Scientist: A phenylalanine sits among the helices of this site, offering an aromatic ring for a binder to lean on. The target is a LOB domain-containing protein from rosids, and our design is a helical minibinder of 94 residues.

Target sequence: MTGSGSSSGSGCGSPCGACKFLRRKCVQGCVFAPYFCHEQGVTHFAAIHKVFGASNVSKLLTHLPVSDRAEAAVTISYEAQARLHDPIYGCVSHIFALQQQVQF

Starting binder sequence: DKVLEEYNKDEKKLEELLEEAKKQGNKELIKEIELEKYIVELYKFIAKSGSADFFKPEEKKLKALLKGPLSEETRKRFLKLFSIIIKYVKEQNQ

Folding the sequences together gives this model.
Amino acid sequence: MTGSGSSSGSGCGSPCGACKFLRRKCVQGCVFAPYFCHEQGVTHFAAIHKVFGASNVSKLLTHLPVSDRAEAAVTISYEAQARLHDPIYGCVSHIFALQQQVQF
Amino acid sequence: DKVLEEYNKDEKKLEELLEEAKKQGNKELIKEIELEKYIVELYKFIAKSGSADFFKPEEKKLKALLKGPLSEETRKRFLKLFSIIIKYVKEQNQ
């Protein structure tokens, strides 16, 4: 192995955002690693854990085909962050703002 | 478990908003709130690790909601979440 060798699991190099948040070793095969190594990974995962539960999301992702996991992780992260910004539910607040526009 | 309690509160709040929208006769707002209720059901499905009995949308009602004048953002959110859950359920049934 003389070149840039390993192609599986070699991109991360350090704990992904999920494992950083959970304060645990990030091993090869971590279901979160491909989707939470980015700069905001810890923040995105913190939201997911609070809103859905890390174990619940892990089960969901592991049962999806690999090709679908990237979109699922992005979608679930977006929804978790949206919920944390408004405890009553941010989309409901948006609907009321639109309603006030329409009614007056 | 505690997450599910929060979603039950969300459903109660959405039901209150739905009743208010019905009193106003605001058909578009009614449809938006009903689709948000379906989105909360998808959240609960994820938080329960995919219990199939938990998610049972009425097909005729859902088709009517998706056809109407909904915000594009809410429609996209529902469809993305629904697609993920349908794929998950198909994999579990293998």

Colleague: The structures and binding effects all come from prediction, so treat them as plausible estimates rather than measurements. At the start, binder Tyr43 and Ile46 rest against that ring, target Phe52.

Scientist: Every substitution is in the binder. The first round is Leu14→Pro + Ile39→Val + Tyr43→Phe. Leu14, in helix 1, touches target Val92. In helix 2, Ile39 has no steady partner, while Tyr43 meets target Phe52 and hydrogen-bonds to Glu79. What happens?

Colleague: Predicted binding is far weaker, with no reliable placement of the binder. Proline may disrupt the helix, and phenylalanine lacks the hydroxyl for that hydrogen bond, but their effects can't be separated.

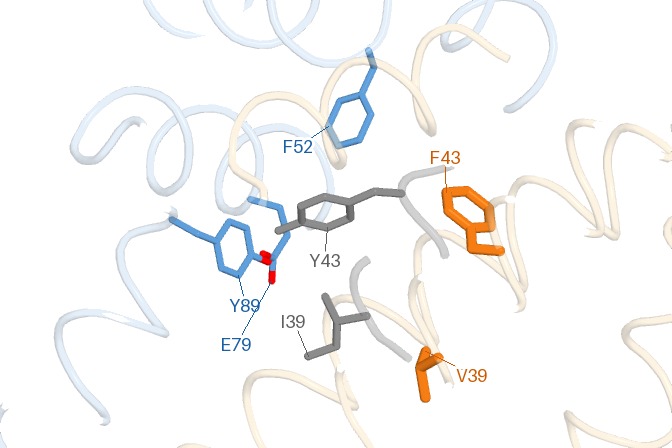
Tyr43→Phe + Ile39→Val overlaid on the earlier pose near target Phe52, Glu79 and Tyr89, with old side chains gray, new ones orange and target residues blue. In every panel, a dashed line is a polar contact in that particular model; the discussion ignores those that don't recur across predictions.

Scientist: Back on the starting design, what about Glu6→Val + Glu36→Phe + Glu91→Tyr? Glu6 grazes target Arg83, Glu36 touches target Cys91, and Glu91, in helix 4, lies against target His63 and Pro65.

Colleague: That gives much weaker predicted binding. No dependable complex emerges, so I can only suspect that replacing three acids with greasy or bulky groups suits these spots poorly.

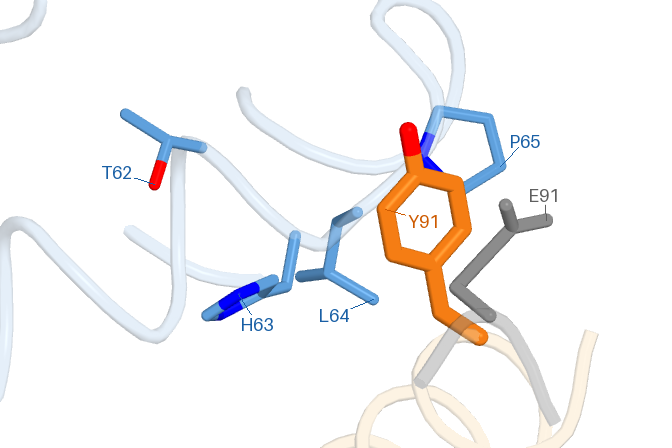
Glu91→Tyr beside target His63, Leu64 and Pro65.

Scientist: And Leu14→Val + Leu81→Trp? Leu14 contacts target Val92, and Leu81, in helix 4, sits against target Thr75 and Glu79.

Colleague: Binding is predicted to be far weaker, and the arrangement is uncertain. Tryptophan may be too large for that space, and valine is less comfortable in a helix than leucine.

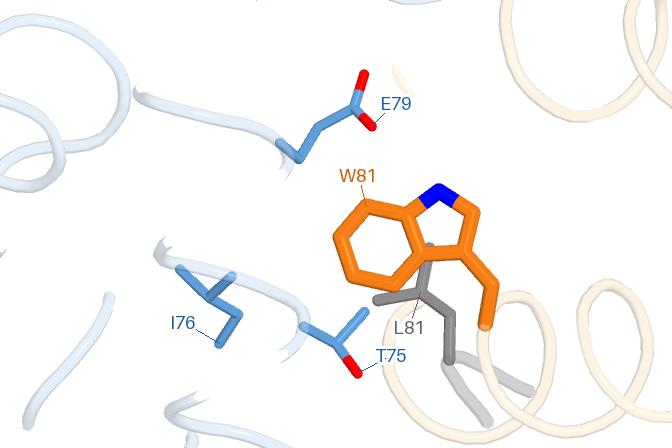
Leu81→Trp with target Thr75, Ile76 and Glu79.

Scientist: Next is Asp10→Gly + Leu14→Ile + Ser49→Tyr. Asp10 forms a salt bridge with target Arg83, Leu14 meets target Val92, and Ser49, in a loop, hydrogen-bonds to target Asn56 and touches Lys59.

Colleague: Predicted binding is much weaker, without a trustworthy pose to inspect. Glycine cannot keep the salt bridge and tyrosine might crowd the loop, so either could contribute.

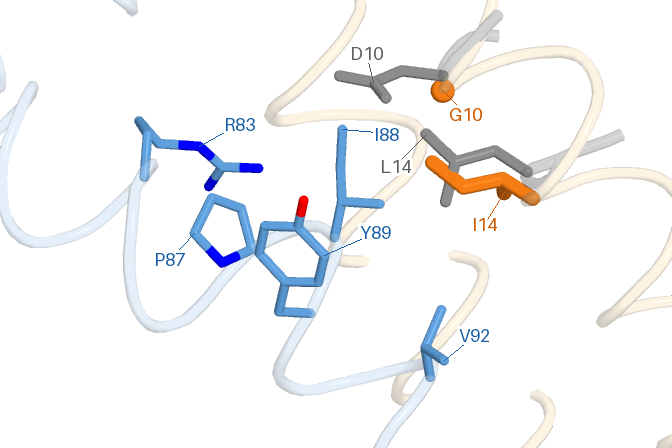
Asp10→Gly + Leu14→Ile near target Arg83, Ile88, Tyr89 and Val92.

Scientist: How does Leu14→Ser + Tyr88→Trp fare? Leu14 again starts on target Val92, and Tyr88, in helix 4, rests on target Leu60 and His63.

Colleague: It has far weaker predicted binding, so the starting design remains the running best. The binder finds no convincing position. Serine gives up nonpolar surface and tryptophan needs more room, though both explanations are guesses.

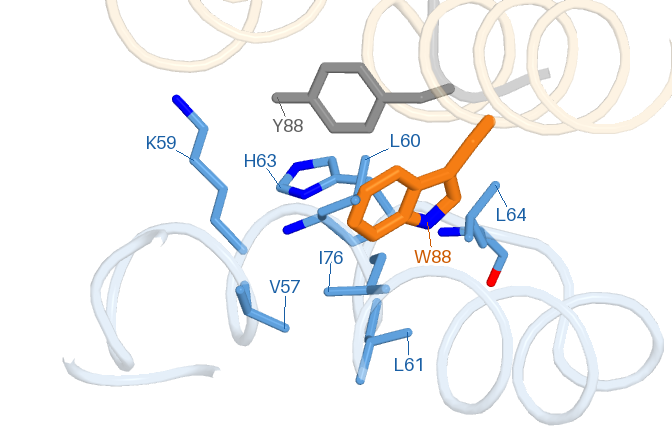
Tyr88→Trp overlaid on the earlier pose, among target Lys59, Leu60, His63 and Leu64.

Scientist: Then comes Leu17→Tyr + Ala52→Leu. Leu17, in helix 1, touches target Val92, and Ala52, in the loop, has no lasting contact.

Colleague: Predicted binding is stronger, and this becomes the running best. Tyr17 lies against target Ile95, while binder Leu52 touches target Asn56 and Leu60 and bonds to Asn56 through its backbone. The binder shifts, and Tyr43 loses target Glu79. Both larger side chains may cover the target better, but neither earns the credit alone.

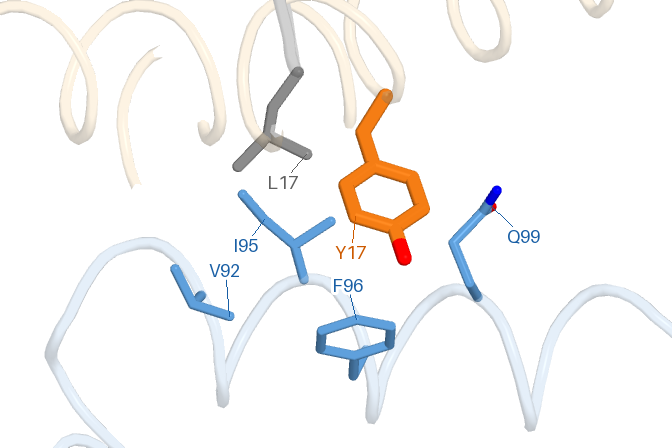
Leu17→Tyr near target Val92, Ile95, Phe96 and Gln99.

Scientist: Building on that, what of Glu32→Tyr + Glu36→Gln + Asp53→Glu? Glu32, in helix 2, brushes target His94 and Leu98, Glu36 touches target Cys91, and the loop's Asp53 makes a salt bridge with target Lys59.

Colleague: Here predicted binding is weaker. In a shifted pose, Tyr32 reaches target Cys91, Val92 and Ile95, and Gln36 meets target Ile88, but Glu53 has no steady partner. The lost salt bridge may outweigh the added packing.

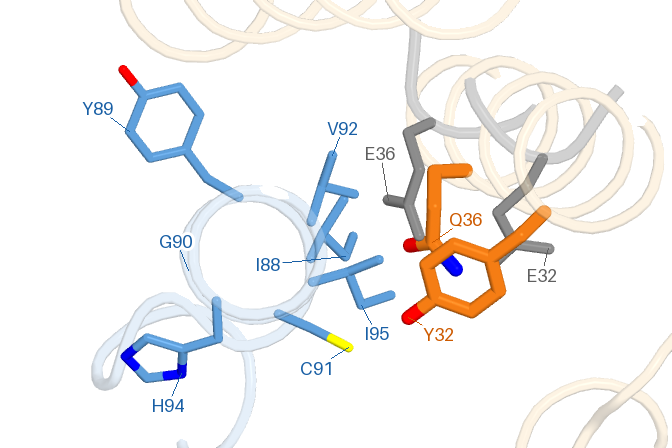
Glu32→Tyr + Glu36→Gln beside target Ile88, Cys91, Val92 and Ile95.

Scientist: What about Val3→Gln + Tyr7→Phe + Glu20→Lys, all in helix 1? Val3 touches target Lys50, Tyr7 leans on target Arg83, and Glu20 has no regular contact.

Colleague: This round brings stronger predicted binding, and all three are carried forward. Gln3 hydrogen-bonds to the backbone of target His49. Both Gln3 and Phe7 pack against target Val51 and Phe52, while Lys20 just reaches target Gln99. As the binder moves, Tyr43 regains its bond to target Glu79. Fuller coverage of the target's phenylalanine is a plausible reason.

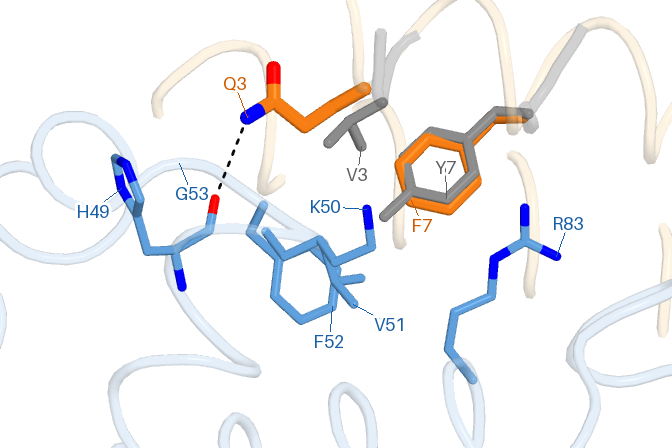
Val3→Gln + Tyr7→Phe near target His49, Val51, Phe52 and Arg83, with the old binder overlaid on the new pose.

Scientist: Now take Glu36→Arg + Ile84→Val. Glu36 contacts target Cys91, and Ile84, in helix 4, nestles against target Glu71, Ala72 and Thr75.

Colleague: Predicted binding turns far weaker. Arg36 touches target Ile88, and Val84 meets target Leu60, Ala72 and Thr75. The pose changes, and binder Ala47 and Ser49 lose their hydrogen bonds to target Asn56. Perhaps the smaller valine reseats helix 4 at the loop's expense.

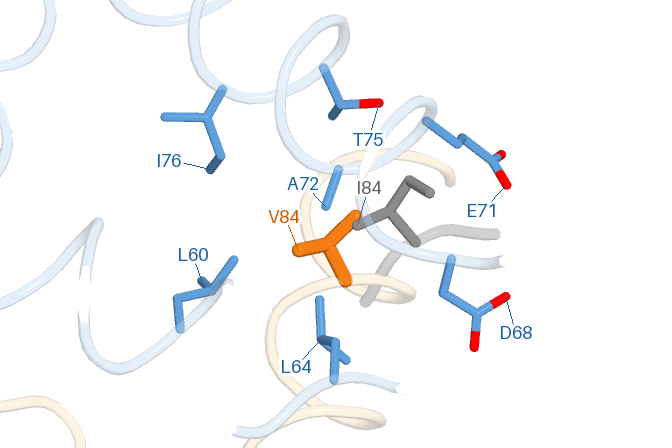
Ile84→Val among target Leu60, Glu71, Ala72 and Thr75.

Scientist: And Leu14→Ile + Glu36→Met + Glu91→Ile? The old residues touch target Val92, Cys91 and Pro65, respectively.

Colleague: The prediction is much weaker binding. Ile14 has no steady contact, Met36 stays on target Cys91, and Ile91 meets target Leu64. With the binder displaced, its Lys87 loses a salt bridge to target Glu71. The losses on both helices may add up.

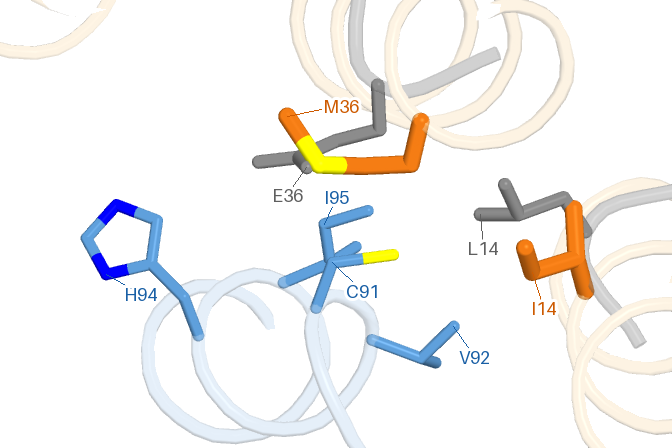
Glu36→Met + Leu14→Ile near target Cys91, Val92, His94 and Ile95.

Scientist: What happens with Tyr43→Phe + Lys80→Pro + Ile84→Leu? Tyr43 touches target Phe52 and bonds to Glu79, Lys80 skims target Thr75, and Ile84 sits on target Glu71, Ala72 and Thr75.

Colleague: Binding is predicted to be far weaker. Phe43 keeps the packing without the hydrogen bond, Pro80 only grazes the target, and Leu84 loses target Thr75. The binder moves, and its Gln3 and Ser49 lose hydrogen bonds too. The missing hydroxyl and a proline within helix 4 are both reasonable suspects.

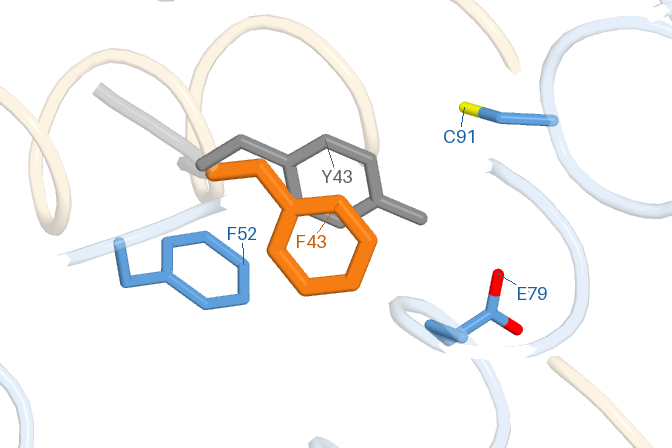
Tyr43→Phe with target Phe52, Glu79 and Cys91.

Scientist: Next is Lys2→Pro + Glu36→Arg + Ala47→Val. Lys2 has no steady partner, Glu36 touches target Cys91, and Ala47, in helix 2, meets target Phe52 while its backbone bonds to target Asn56.

Colleague: Predicted binding is stronger, making this the running best. Arg36 hydrogen-bonds to the backbone of target Ile88 and lies along Ile88 and Cys91. Val47 keeps alanine's contacts, and Pro2 makes none. Binder Leu14, Tyr17 and Lys20 gain target Tyr89, Ser93 and Phe96, respectively. Arginine's reach may help, but it fared badly alongside Ile84→Val, so any benefit seems to depend on context.

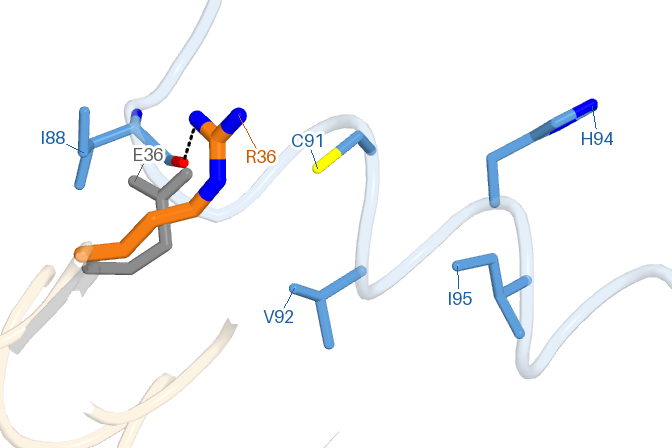
Glu36→Arg beside target Ile88, Cys91 and Val92.

Scientist: From there, how about Ile39→Arg + Gln92→Ala? Ile39 now rests on target Ile88, and binder Gln92 brushes target His63.

Colleague: The pair gives weaker predicted binding. Arg39 forms a salt bridge with target Asp86, and Ala92 has no lasting contact. Binder Arg36 loses its packing, and Ser49 its bond to target Asn56. A second arginine may disturb the nearby first one.

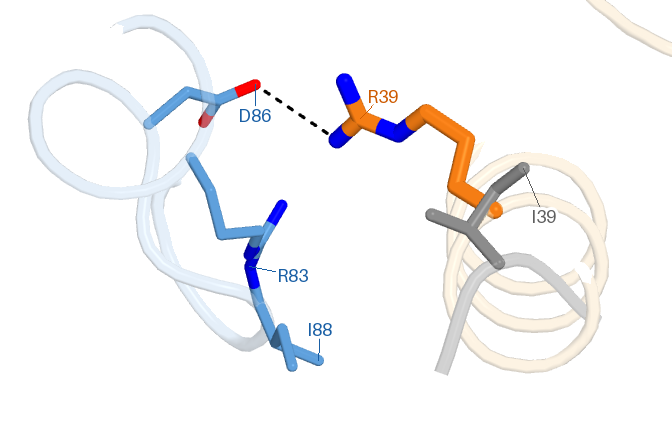
Ile39→Arg near target Arg83, Asp86 and Ile88.

Scientist: And Glu6→Ser + Gln24→Lys + Arg36→Tyr? In helix 1, Glu6 grazes target Arg83 and Gln24 hydrogen-bonds to target Gln99. Arg36 holds the backbone of target Ile88 and touches Cys91.

Colleague: Predicted binding comes out weaker. Ser6 gains a hydrogen bond to target Arg83, but Lys24 merely skims target Gln103, and Tyr36 lies on target Ile88 and Val92 without the backbone bond. The bonds surrendered may be worth more than those gained.

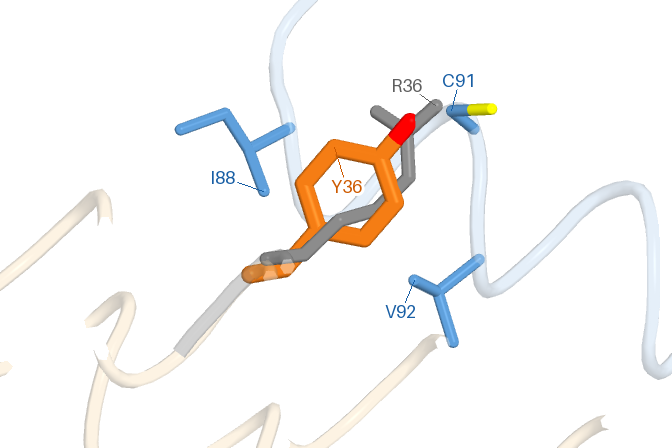
Arg36→Tyr with target Ile88, Cys91 and Val92.

Scientist: What about Gln24→Met + Ile39→Arg + Ile84→Val? Gln24 bonds to target Gln99, Ile39 touches target Ile88, and Ile84 contacts target Glu71, Ala72 and Thr75.

Colleague: Far weaker binding is predicted. Met24 lies against target Phe96 and Gln99, Arg39 pairs with target Glu79, and Val84 moves to target Leu64 and Asp68. Binder Ser49 again loses its bond to target Asn56. Apparently the new salt bridge doesn't repay the disturbance.

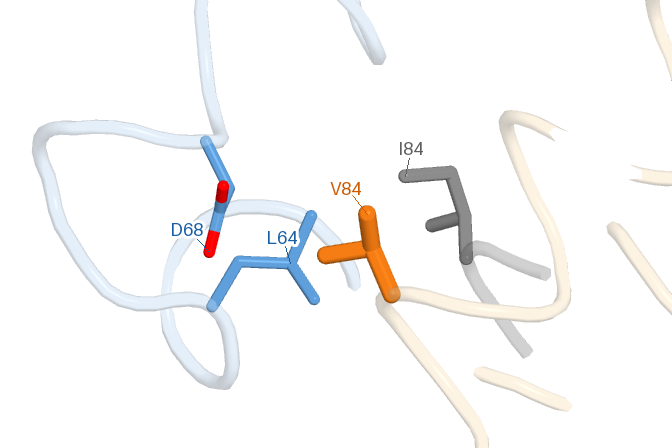
Ile84→Val near target Leu64 and Asp68, with the old binder overlaid on the new pose.

Scientist: Consider Gln3→Val + Tyr17→Leu + Val47→Glu. Gln3 touches target Val51 and Phe52, Tyr17 spans target Tyr89, Val92, Ser93 and Phe96, and Val47 meets target Phe52 and Asn56.

Colleague: Predicted binding is much weaker, and no credible pose remains to explain it. A charge beside the target's Phe52 could be costly, as could giving up the tyrosine's broad ring.

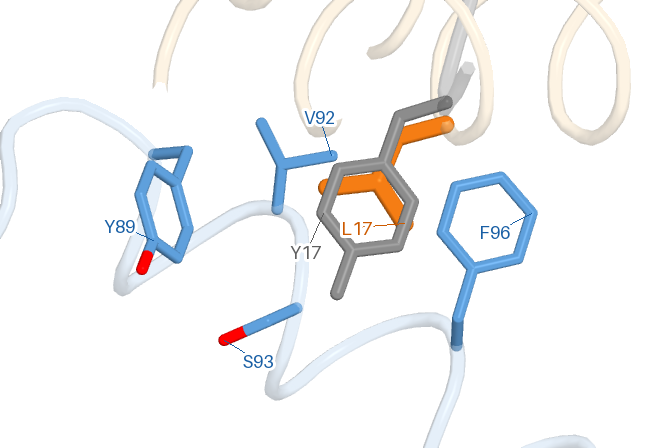
Tyr17→Leu overlaid on the earlier pose, near target Tyr89, Val92, Ser93 and Phe96.

Scientist: And Tyr17→Leu + Val47→Ser + Lys80→Val? The first two start with those same contacts, and Lys80 lightly touches target Thr75.

Colleague: This also has far weaker predicted binding. Leu17 scarcely reaches target Val92, Ser47 keeps the backbone bond but loses target Phe52, and Val80 settles on target Thr75. In the altered pose, binder Lys13 and Leu14 leave target Tyr89. That suggests the tyrosine helps seat helix 1, though it isn't changed alone.

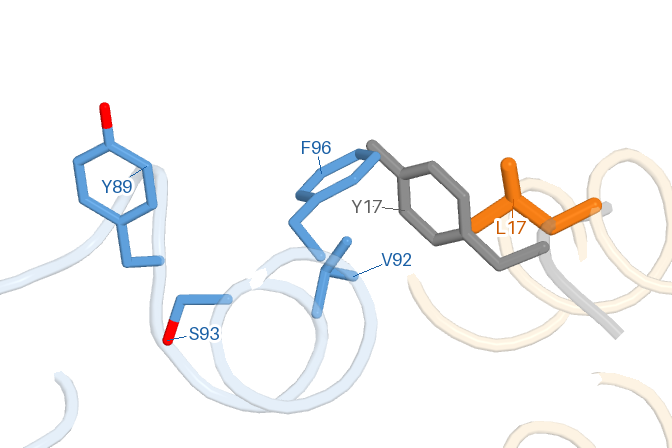
Tyr17→Leu beside target Tyr89, Val92, Ser93 and Phe96.

Scientist: How does Asp10→Lys + Tyr43→Phe + Glu91→Asp do? Asp10 pairs with target Arg83 and touches Ile88 and Tyr89, Tyr43 engages target Phe52 and Glu79, and Glu91 rests on target Pro65.

Colleague: Predicted binding is far weaker, with the binder's position unresolved. Lysine would probably repel the target's arginine, and phenylalanine again removes the hydroxyl that bonds to target Glu79.

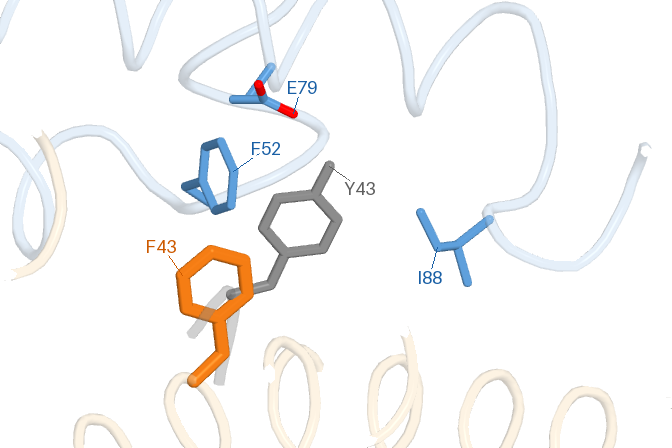
Tyr43→Phe overlaid on the earlier pose, near target Phe52, Glu79 and Ile88.

Scientist: Which design is best overall?

Colleague: The one carrying Lys2→Pro + Val3→Gln + Tyr7→Phe + Leu17→Tyr + Glu20→Lys + Glu36→Arg + Ala47→Val + Ala52→Leu. Its predicted binding is far stronger than the starting design's, and its interface is modelled with confidence.

Final binder sequence: DPQLEEFNKDEKKLEEYLEKAKKQGNKELIKEIELRKYIVELYKFIVKSGSLDFFKPEEKKLKALLKGPLSEETRKRFLKLFSIIIKYVKEQNQ

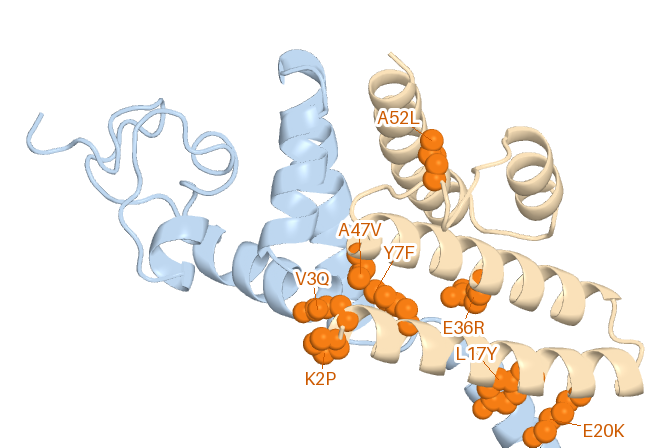
The whole final complex, with the target pale blue, the binder pale orange and side chains that differ from the start as orange spheres.

Scientist: So what does this target want from a binder?

Colleague: The predictions favor uncharged packing around target Phe52, supplied by binder Gln3, Phe7, Tyr43, Ile46 and Val47. They also favor a broad aromatic at binder position 17, across target Tyr89, Val92 and Phe96, with leucine nearby at 14. On helix 4, they favor keeping Leu81, Ile84 and Tyr88 against the target surface around Leu60 and Thr75.

The preferred polar partners are binder Asp10 for target Arg83, Gln24 for target Gln99, Arg36 for the backbone of target Ile88, the Tyr43 hydroxyl for target Glu79, and Ser49 for target Asn56. Binder Arg77 and Lys87 add salt bridges to the target's acidic side chains.

Because the substitutions come in groups, each preference is an inference. Still, the predictions argue against prolines well inside helices, arginine at binder position 39, and polar replacements for Val47. Every round that replaces binder Leu14, Tyr43, Ile84 or Glu91 has far weaker predicted binding, even when the new side chain is a close relative.